# Side-Chain Chemistry at a Nanobody Interface with a Bacteroidales Immunity Protein

The target is an Immunity protein 40 domain-containing protein from Bacteroidales, or possibly one domain of it: MSDIEKIKIFYQDKGRDLKKIKGYSEDDVINRALDKREALEALELFYNLEIPVLGGDVFYVKDNDEIDWTNDNWYIDQLENETDVQFLKRSIEESRNYVNSYNNPFLNNSLFLFDIIYRKL

The starting binder is a nanobody (VHH): QVQLQESGGGLVEAGGSLRLSCLGSGLLLINYDMGWFRQAPGKEREFVASIDSTGSSTNYADSVKGRFTISRDNAKNTVYLQMSSLKPEDTAVYYCAGPRGRRAYVWGQGTQVTVSS

In silico complex, binder last:
Amino acid sequence: MSDIEKIKIFYQDKGRDLKKIKGYSEDDVINRALDKREALEALELFYNLEIPVLGGDVFYVKDNDEIDWTNDNWYIDQLENETDVQFLKRSIEESRNYVNSYNNPFLNNSLFLFDIIYRKL
Amino acid sequence: QVQLQESGGGLVEAGGSLRLSCLGSGLLLINYDMGWFRQAPGKEREFVASIDSTGSSTNYADSVKGRFTISRDNAKNTVYLQMSSLKPEDTAVYYCAGPRGRRAYVWGQGTQVTVSS
């Protein structure tokens, strides 16, 4: 089973669909944002597949159950002197730290969802 | 610190050619879809061309199709814009950029291209 197939299977019954959100651009593989617990599980999957994470965007669930942008994001750039193994490990660890510590006091009591951006191929 | 550095701009006569380069410094560009944008004085920045991280897909603004070619050399950590059949309307500061997530971009400082008639 290819890595893409494993990712699609992981996401098929998790998170919320992003395709109808204004300003969202569809991706070939993932168009779903995950709650905190699901996002941490996804980061473990990406680590096990040896796929670095480049960052992500944070969404929230509105009172009417619609999903919208928080406009918060995080990013991890591979450094010129960083090996692929070093980058993989750092990208996952920094993303886990972001997801675990994320808060937005202007949207308190909201459910937050994480749209993880991974390195293609 | 600036992580993208454009070069290759200058003064050129209409009908001429220039090749712009965008060098990644302190980061690897291979992970990003990359693009070129331009801004003429008093105008909004506009999209020129883009290339995906693998180099397999490119897009161009209608105004530059057939005249400009975007390419990348990931071994050199560099993205290029080959500009041909230049017109005075192409006069602008050219910026390379890459996305940070779905909406944000990292930008270079820009390189001036001036096309004289």
């Amino acid at each position: 089973m290819s890595d893409i197939e494993k990712i699609k299977i992981f996401y098929q019954d998790k998170g919320r669909d992003l395709k109808k959100i204004k300003g969202y651009s569809e991706d070939d593989v993932i168009n779903r944002a995950l709650d905190k617990r699901e996002a941490l599980e996804a980061l473990e999957l990406f680590y096990n597949l040896e796929i670095p994470v480049l960052g992500g965007d944070v969404f929230y669930v509105k009172d009417n159950d619609e999903i919208d942008w928080t406009n918060d994001n995080w990013y991890i750039d591979q450094l010129e002197n960083e090996t692929d193994v070093q980058f993989l490990k750092r990208s996952i660890e920094e993303s886990r730290n972001y997801v675990n510590s994320y808060n937005n006091p202007f949207l308190n009591n909201s459910l937050f969802l994480f749209d993880i951006i991974y390195r293609k191929l | 610190q600036v992580q993208l550095q454009e070069s290759g701009g200058g003064l050129v006569e209409a009908g001429g050619s220039l090749r712009l380069s965008c060098l990644g410094s302190g980061l690897l560009l291979i992970n990003y879809d990359m693009g070129w944008f331009r801004q003429a004085p008093g105008k909004e920045r506009e999209f020129v061309a883009s290339i995906d991280s693998t180099g397999s897909s490119t897009n161009y603004a209608d105004s530059v199709k057939g005249r400009f070619t975007i390419s990348r050399d990931n071994a050199k950590n560099t993205v290029y814009l080959q500009m041909s059949s230049l017109k005075p309307e192409d006069t602008a500061v050219y910026y390379c950029a890459g996305p940070r997530g779905r909406r944000a971009y990292v930008w270079g400082q820009g390189t001036q291209v001036t096309v004289s008639s």

Residues are numbered sequentially along each chain, not by an antibody scheme. All structures, and all verdicts on whether binding improves, weakens or holds, are computed rather than measured.

The site combines target strand residues, including Leu54, Asn73 and Tyr75, with a polar loop from Asp77 to Glu80 and the basic pair Arg119 and Lys120. The binder's CDR1 lies along the loop and reaches Arg119, while its arginine-rich CDR3 meets several target aspartates and aromatic rings. Each mutant is compared with the baseline, the best design up to that point.

## CDR1 and the Asp77 loop

Tyr32→Val makes the nanobody a poorer predicted binder. Tyr32 hydrogen-bonds to target Asp77, whereas valine is short and has no donor group. The mutant cannot be placed reliably on the target, so it is only an inference that the starting design depends on this bond.

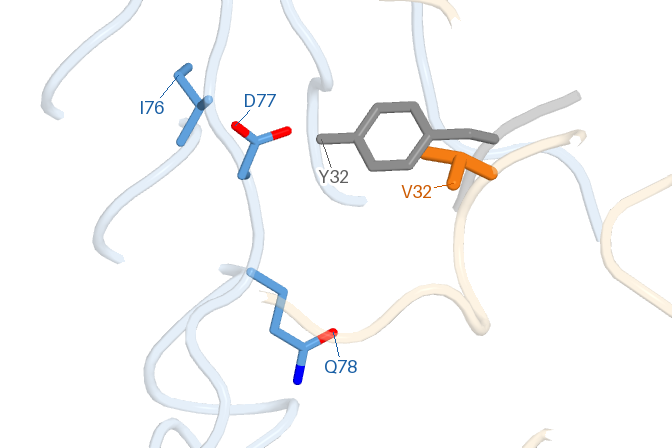
Binder Tyr32→Val, with the old side chain in gray, the new in orange, and target Ile76, Asp77 and Gln78 in blue. Each close-up shows one of several predicted models, with close polar atoms joined by dashes; only those that persist from model to model count as bonds in the text.

The combination of Leu28→Tyr, Asn31→Gln, Ser53→Thr and Arg103→Gln is predicted to bind worse. In the baseline, Leu28 rests against target Gln78 and Glu80, Asn31 hydrogen-bonds to Gln78 and Arg119, Ser53 grazes Lys120, and Arg103 meets Trp69 and Asn71. Larger CDR1 side chains may fit poorly here, but no single substitution can be blamed.

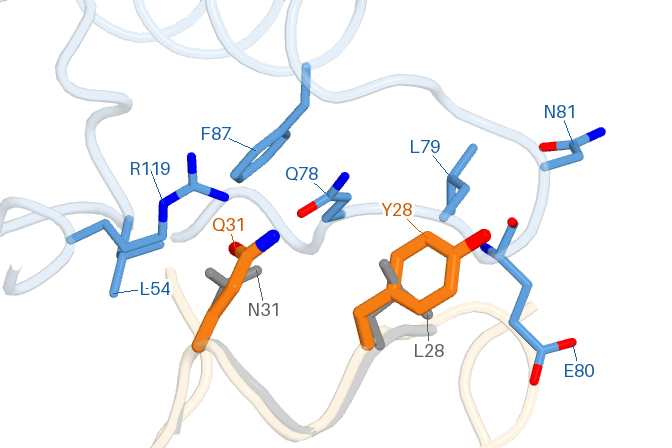
Asn31→Gln and Leu28→Tyr, overlaid on the baseline pose near target Gln78, Glu80 and Arg119.

With Tyr32→Thr, predicted binding is worse. Threonine keeps a hydroxyl but holds it much closer to the backbone, probably too far from target Asp77 to replace the tyrosine's hydrogen bond in this setting.

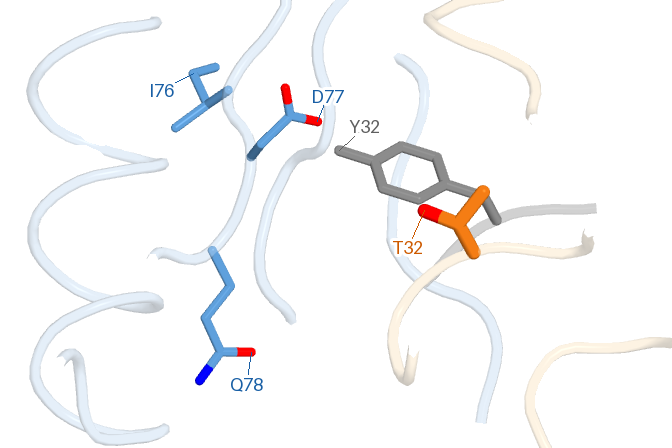
Tyr32→Thr beside target Ile76, Asp77 and Gln78.

Asn31→Gly gives a poorer predicted binder. It removes the side chain that lies against target Leu54 and hydrogen-bonds to Gln78 and Arg119. That loss, perhaps with added flexibility in CDR1, is a plausible cause.

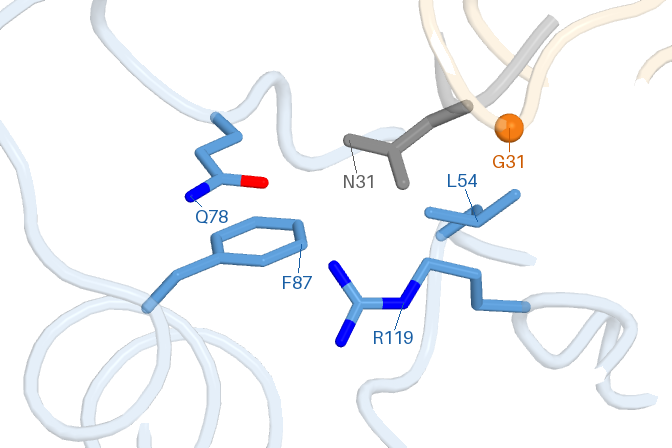
Asn31→Gly, overlaid on the baseline pose near target Leu54, Gln78 and Arg119.

The Tyr32→Asn mutant is predicted to bind worse. An amide could donate a hydrogen bond to target Asp77, but asparagine lacks the reach and ring of tyrosine. Polarity alone seems insufficient in the starting design, which remains the baseline.

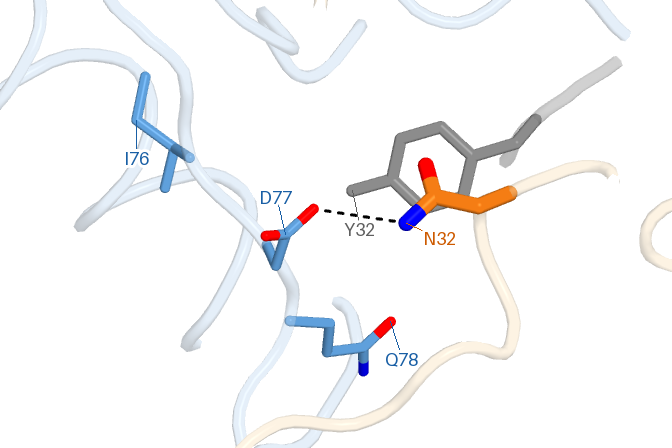
Tyr32→Asn beside target Ile76, Asp77 and Gln78.

## The basic patch at Arg119 and Lys120

Together, Ile30→Arg, Asn31→Asp, Thr54→Ile and Pro99→Gly yield a better predicted binder. Asp31 still lies against target Leu54 and now forms a salt bridge with Arg119, in place of the neutral amide's hydrogen bond. Binder Ile54 touches target Lys120 and Leu121, where threonine had no lasting contact. Arg30 newly leans on target Arg119, although this brings like charges close, and position 99 has no persistent partner before or after.

The pose also shifts. Binder Arg100 leaves target Tyr75 for Leu54 and the backbone of Ile76, and Arg103 settles against Asn71. Binder Leu28 loses its backbone hydrogen bond with Gln78 and its contact with Glu80. Charge pairing and added nonpolar contact may outweigh these losses. All four substitutions enter the baseline.

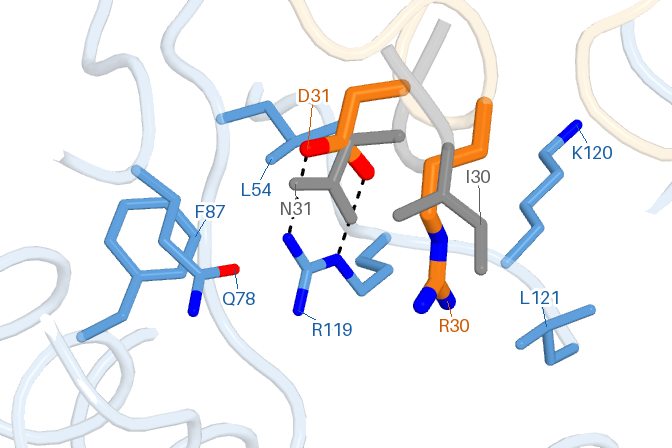
Asn31→Asp and Ile30→Arg with target Leu54, Arg119, Lys120 and Leu121.

The reversions Arg30→Ile, Asp31→Asn and Ile54→Thr produce a far poorer predicted binder. They remove the charge paired with target Arg119 and the isoleucine against Lys120 and Leu121. This mutant is the starting design with only Gly99 added, so glycine by itself does not appear to explain the preceding gain.

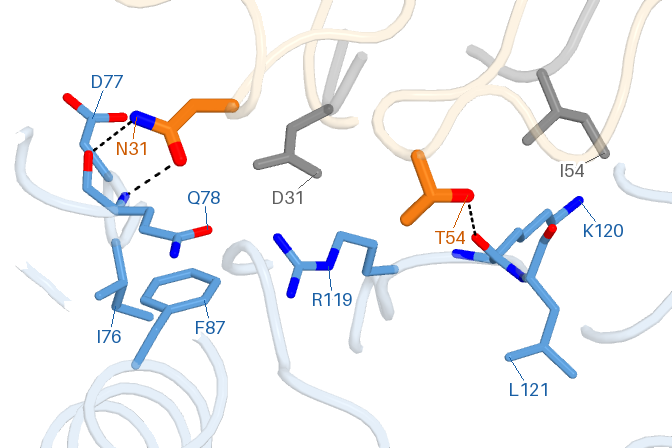
Asp31→Asn and Ile54→Thr with target Gln78, Arg119, Lys120 and Leu121.

## CDR3 and its neighboring loops

A mutant carrying Leu27→Arg, Arg100→Asn and Arg102→Leu is predicted to bind far worse. In the baseline, Leu27 only brushes target Asp77, and Arg102 now lies on Trp69. Arg100 does more, forming a salt bridge with target Asp77 and hydrogen bonds to the backbone of Leu54 and Ile76. Short, neutral asparagine is unlikely to sustain that network, though its effect is not isolated.

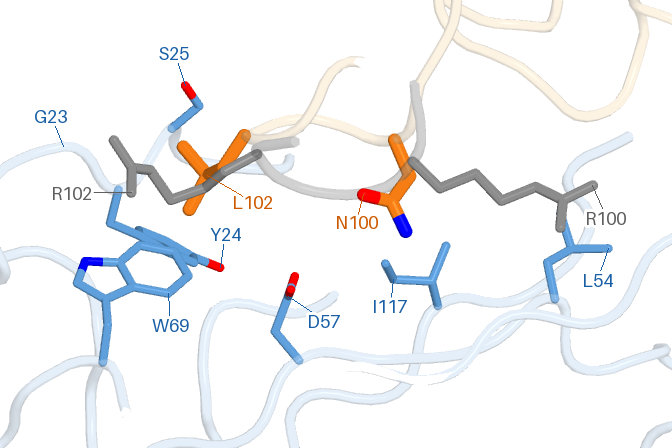
Arg102→Leu and Arg100→Asn, overlaid on the baseline pose near target Leu54, Asp57 and Trp69.

Predicted binding is far worse with Asp31→Ile, Ile54→Met, Arg100→Ile and Tyr105→Phe. The new isoleucines cannot form the salt bridges to target Arg119 and Asp77. This seems a likelier cause than changing the nonpolar residue beside target Lys120, or removing the hydroxyl of binder Tyr105, which has no stable contact in this baseline.

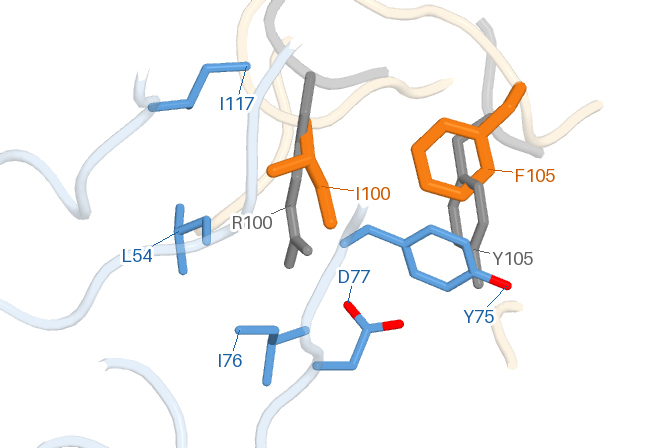
Arg100→Ile and Tyr105→Phe, overlaid on the baseline pose near target Leu54, Tyr75 and Asp77.

Arg30→His, Asp31→Arg, Tyr32→Leu and Tyr105→Thr make a much poorer predicted binder. Reversing the charge at position 31 would turn attraction to target Arg119 into repulsion, and Leu32 cannot hydrogen-bond to Asp77 through its side chain. Either could contribute, but no dependable pose is available to check.

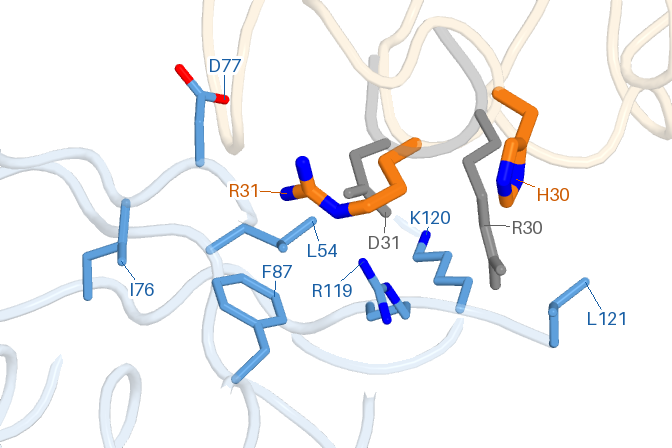
Asp31→Arg and Arg30→His, overlaid on the baseline pose near target Leu54, Asp77 and Arg119.

After Asp31→Asn, Ile54→Thr and Arg102→Tyr, the nanobody is predicted to bind far worse. The reversions give up the salt bridge to target Arg119 and probably the contact with Lys120 and Leu121. They obscure whether tyrosine could replace arginine against target Trp69.

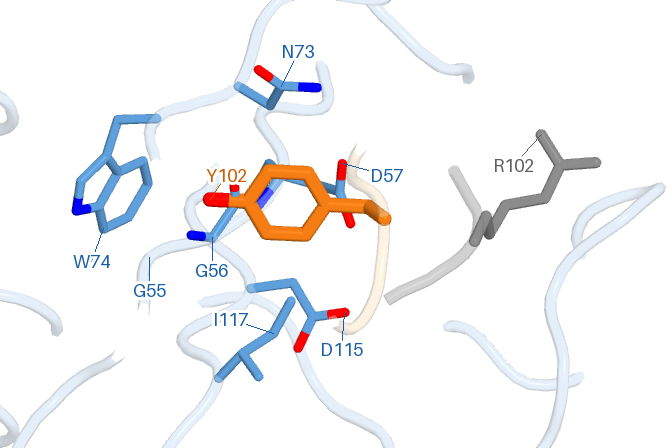
Arg102→Tyr, overlaid on the baseline pose near target Asp57, Asn73 and Asp115.

Combining Asp31→Asn and Ile54→Thr with Arg102→Ala and Tyr105→Gln also gives a far poorer predicted binder. Alanine removes most of the side chain that touched target Trp69. The same two reversions have now accompanied large losses in three combinations, suggesting that binder Asp31, Ile54 or both matter.

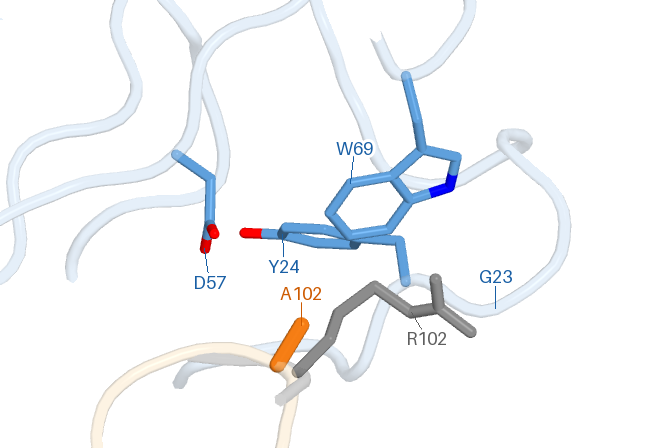
Arg102→Ala with target Gly23, Tyr24, Asp57 and Trp69.

The mutant with Tyr32→Asn, Ser53→Glu and Arg102→Ile is predicted to bind much worse. It shortens the side chains that reach target Asp77 and Trp69. Glutamate might in principle pair with target Lys120, which Ser53 only skims, but no benefit is evident in this combination.

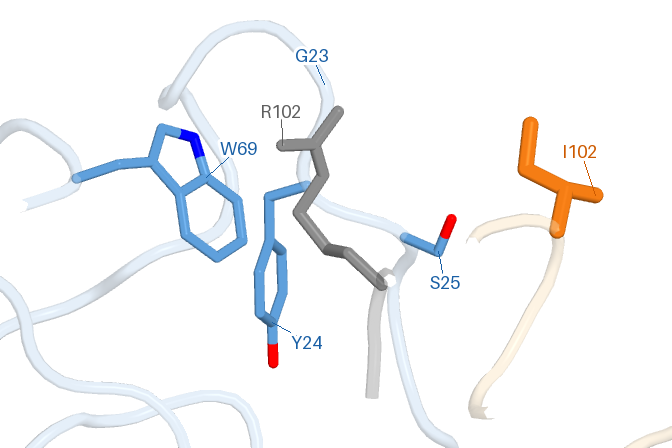
Arg102→Ile, overlaid on the baseline pose near target Tyr24, Ser25 and Trp69.

Arg100→Trp, Arg102→Asp and Arg103→Ile leave a far poorer predicted binder. These arginines contact target Asp77, Trp69 and Asn71, respectively. Replacing them turns a positive stretch of CDR3 negative, which probably suits the nearby target aspartates badly, and tryptophan cannot reproduce the salt bridge of Arg100.

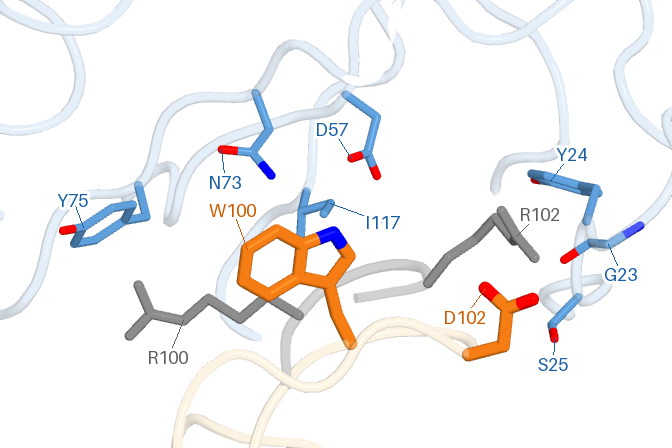
Arg100→Trp and Arg102→Asp, overlaid on the baseline pose near target Asp57, Asn73 and Tyr75.

With Arg30→Tyr, Arg102→Gln and Arg103→Tyr, binding is predicted to be far worse. The replaced arginines touch target Arg119, Trp69 and Asn71, with Arg103 hydrogen-bonding to the Asn71 backbone. Keeping binder Asp31 and Arg100 is apparently not enough, even when the like-charge pairing at position 30 is removed.

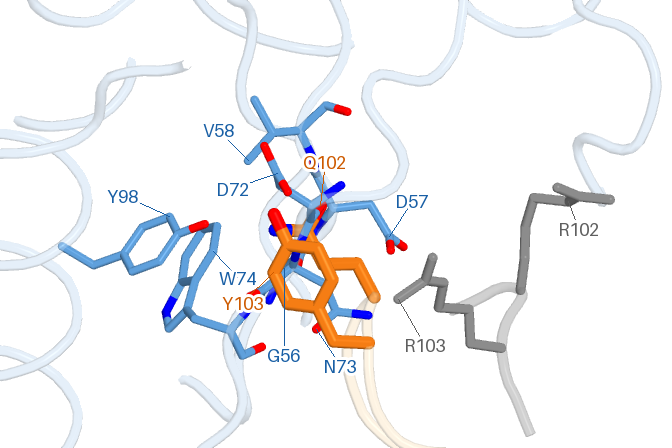
Arg102→Gln and Arg103→Tyr, overlaid on the baseline pose near target Asp57, Asp72 and Asn73.

## From CDR1 to the rim of the site

Asp31→Gly alone makes a far poorer predicted binder. Glycine has no side chain to rest on target Leu54 or pair with Arg119, and it may loosen the loop. This single substitution ties the loss to position 31, although it does not separate charge from packing or flexibility.

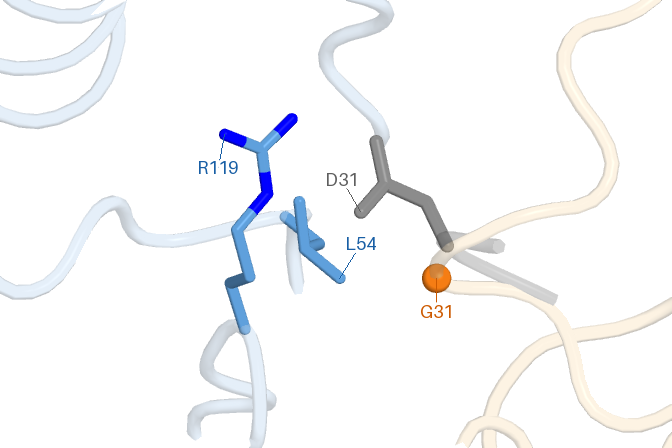
Asp31→Gly, overlaid on the baseline pose near target Leu54 and Arg119.

Leu27→Ile alone makes a far better predicted binder. Where leucine scarcely reaches target Asp77, isoleucine sits against it, and the pose shifts. Binder Gly26 gains hydrogen bonds to target Glu80, including a backbone-to-backbone bond, and Leu28 recovers its backbone pairing with Gln78. Binder Arg103 no longer rests against Asn71.

The two isomers differ only in where they branch. Branching next to the backbone favors extended conformations, so isoleucine may hold CDR1 in a shape that pairs well with the target loop. Ile27 joins the baseline.

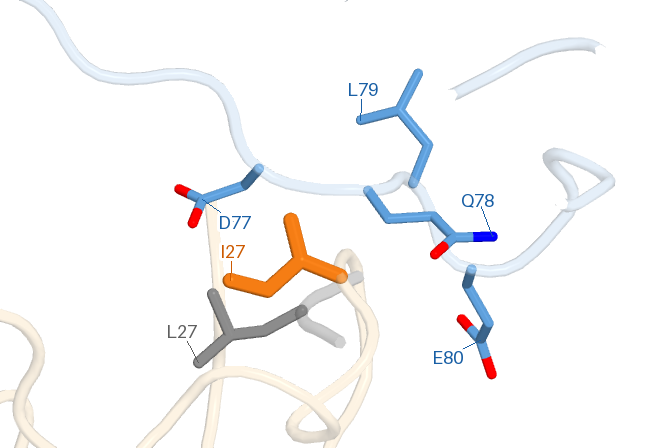
Leu27→Ile, with the old binder overlaid on the new pose beside target Asp77, Gln78 and Glu80.

The set Gly26→Phe, Arg30→Gly, Asp31→Trp and Asp52→Ile is predicted to bind far worse. Phenylalanine may disturb the close backbone approach to target Glu80, while the substitutions at 30 and 31 replace both side chains engaging Arg119. Ile52 removes a negative charge at the edge of target Lys120. Their separate costs are unknown.

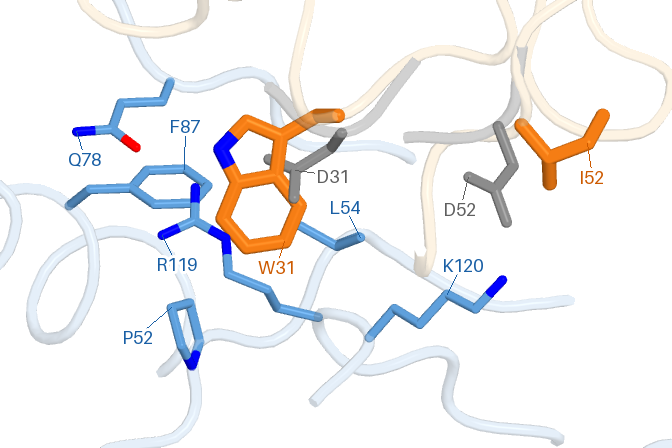
Asp52→Ile and Asp31→Trp, overlaid on the baseline pose near target Leu54, Arg119 and Lys120.

Tyr32→Thr, Gly99→Met and Arg102→Phe together give a better predicted binder. Phe102 lies against target Lys22, whose long hydrocarbon stem can suit a ring, whereas arginine contacted Trp69 and Asn71. Thr32 loses the hydrogen bond to target Asp77 and only grazes it, and Met99, like glycine, has no lasting contact. Elsewhere, binder Asp31 adds packing against Arg119, as does Arg100 against Ile117. Binder Arg103 trades its Tyr75 contact and Asp77 salt bridge for a hydrogen bond to the Asn71 backbone.

These mixed changes do not clearly explain the gain, and no substitution can be credited alone. Since Thr32 is unfavorable in the starting design, its cost is presumably reduced or outweighed here. All three substitutions are kept.

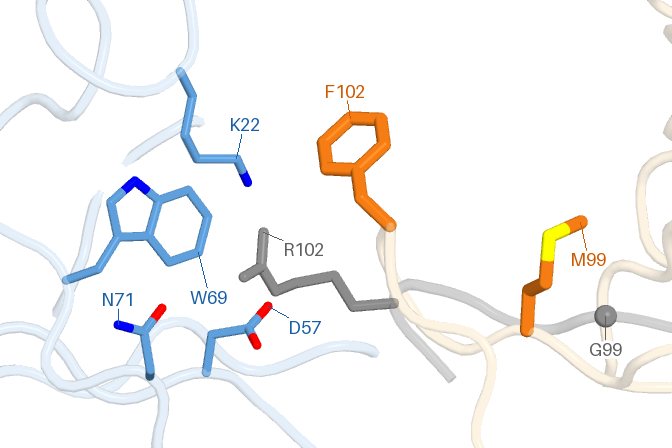
Arg102→Phe and Gly99→Met with target Lys22, Asp57, Trp69 and Asn71.

## The interface as a whole

This last mutant is the best design overall. It carries Leu27→Ile, Ile30→Arg, Asn31→Asp, Tyr32→Thr, Thr54→Ile, Pro99→Met and Arg102→Phe, has a confidently modelled interface, and is predicted to bind far better than the starting nanobody.

Its sequence is: QVQLQESGGGLVEAGGSLRLSCLGSGILLRDTDMGWFRQAPGKEREFVASIDSIGSSTNYADSVKGRFTISRDNAKNTVYLQMSSLKPEDTAVYYCAGMRGFRAYVWGQGTQVTVSS

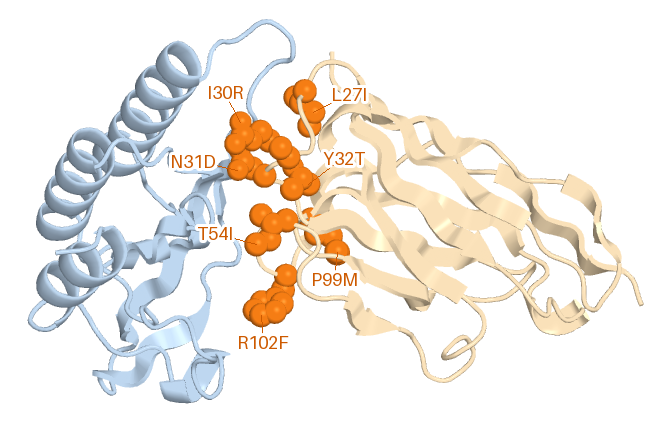
The final complex, with the target in pale blue, the binder in pale orange, and side chains that differ from the start as orange spheres.

The predictions favor a CDR1 whose backbone pairs with the target loop at Gln78 and Glu80, using glycine at binder position 26, β-branched isoleucine at 27 and leucine at 28. They also favor charges matched locally. Binder Asp31 and Asp52 pair with target Arg119 and Lys120, with nonpolar Ile54 against the lysine. Binder Arg100 links target Asp77 to the backbone of Leu54 and Ile76.

Around this core, the best model pairs binder Arg30 with target Asp84, despite the nearby Arg119. It also places binder Phe102 on Lys22, Arg103 on Asn71 and Asn73, and Tyr105 on Tyr75 and Asp77, although none of these positions is tested alone.

The predictions disfavor glycine at position 31 and, on the evidence of combined substitutions, hydrophobic or positive residues there, replacement of Arg100, and removal of CDR3's positive charge. Position 32 appears to depend on context: tyrosine is preferred in the starting design, and threonine is accommodated only alongside other substitutions.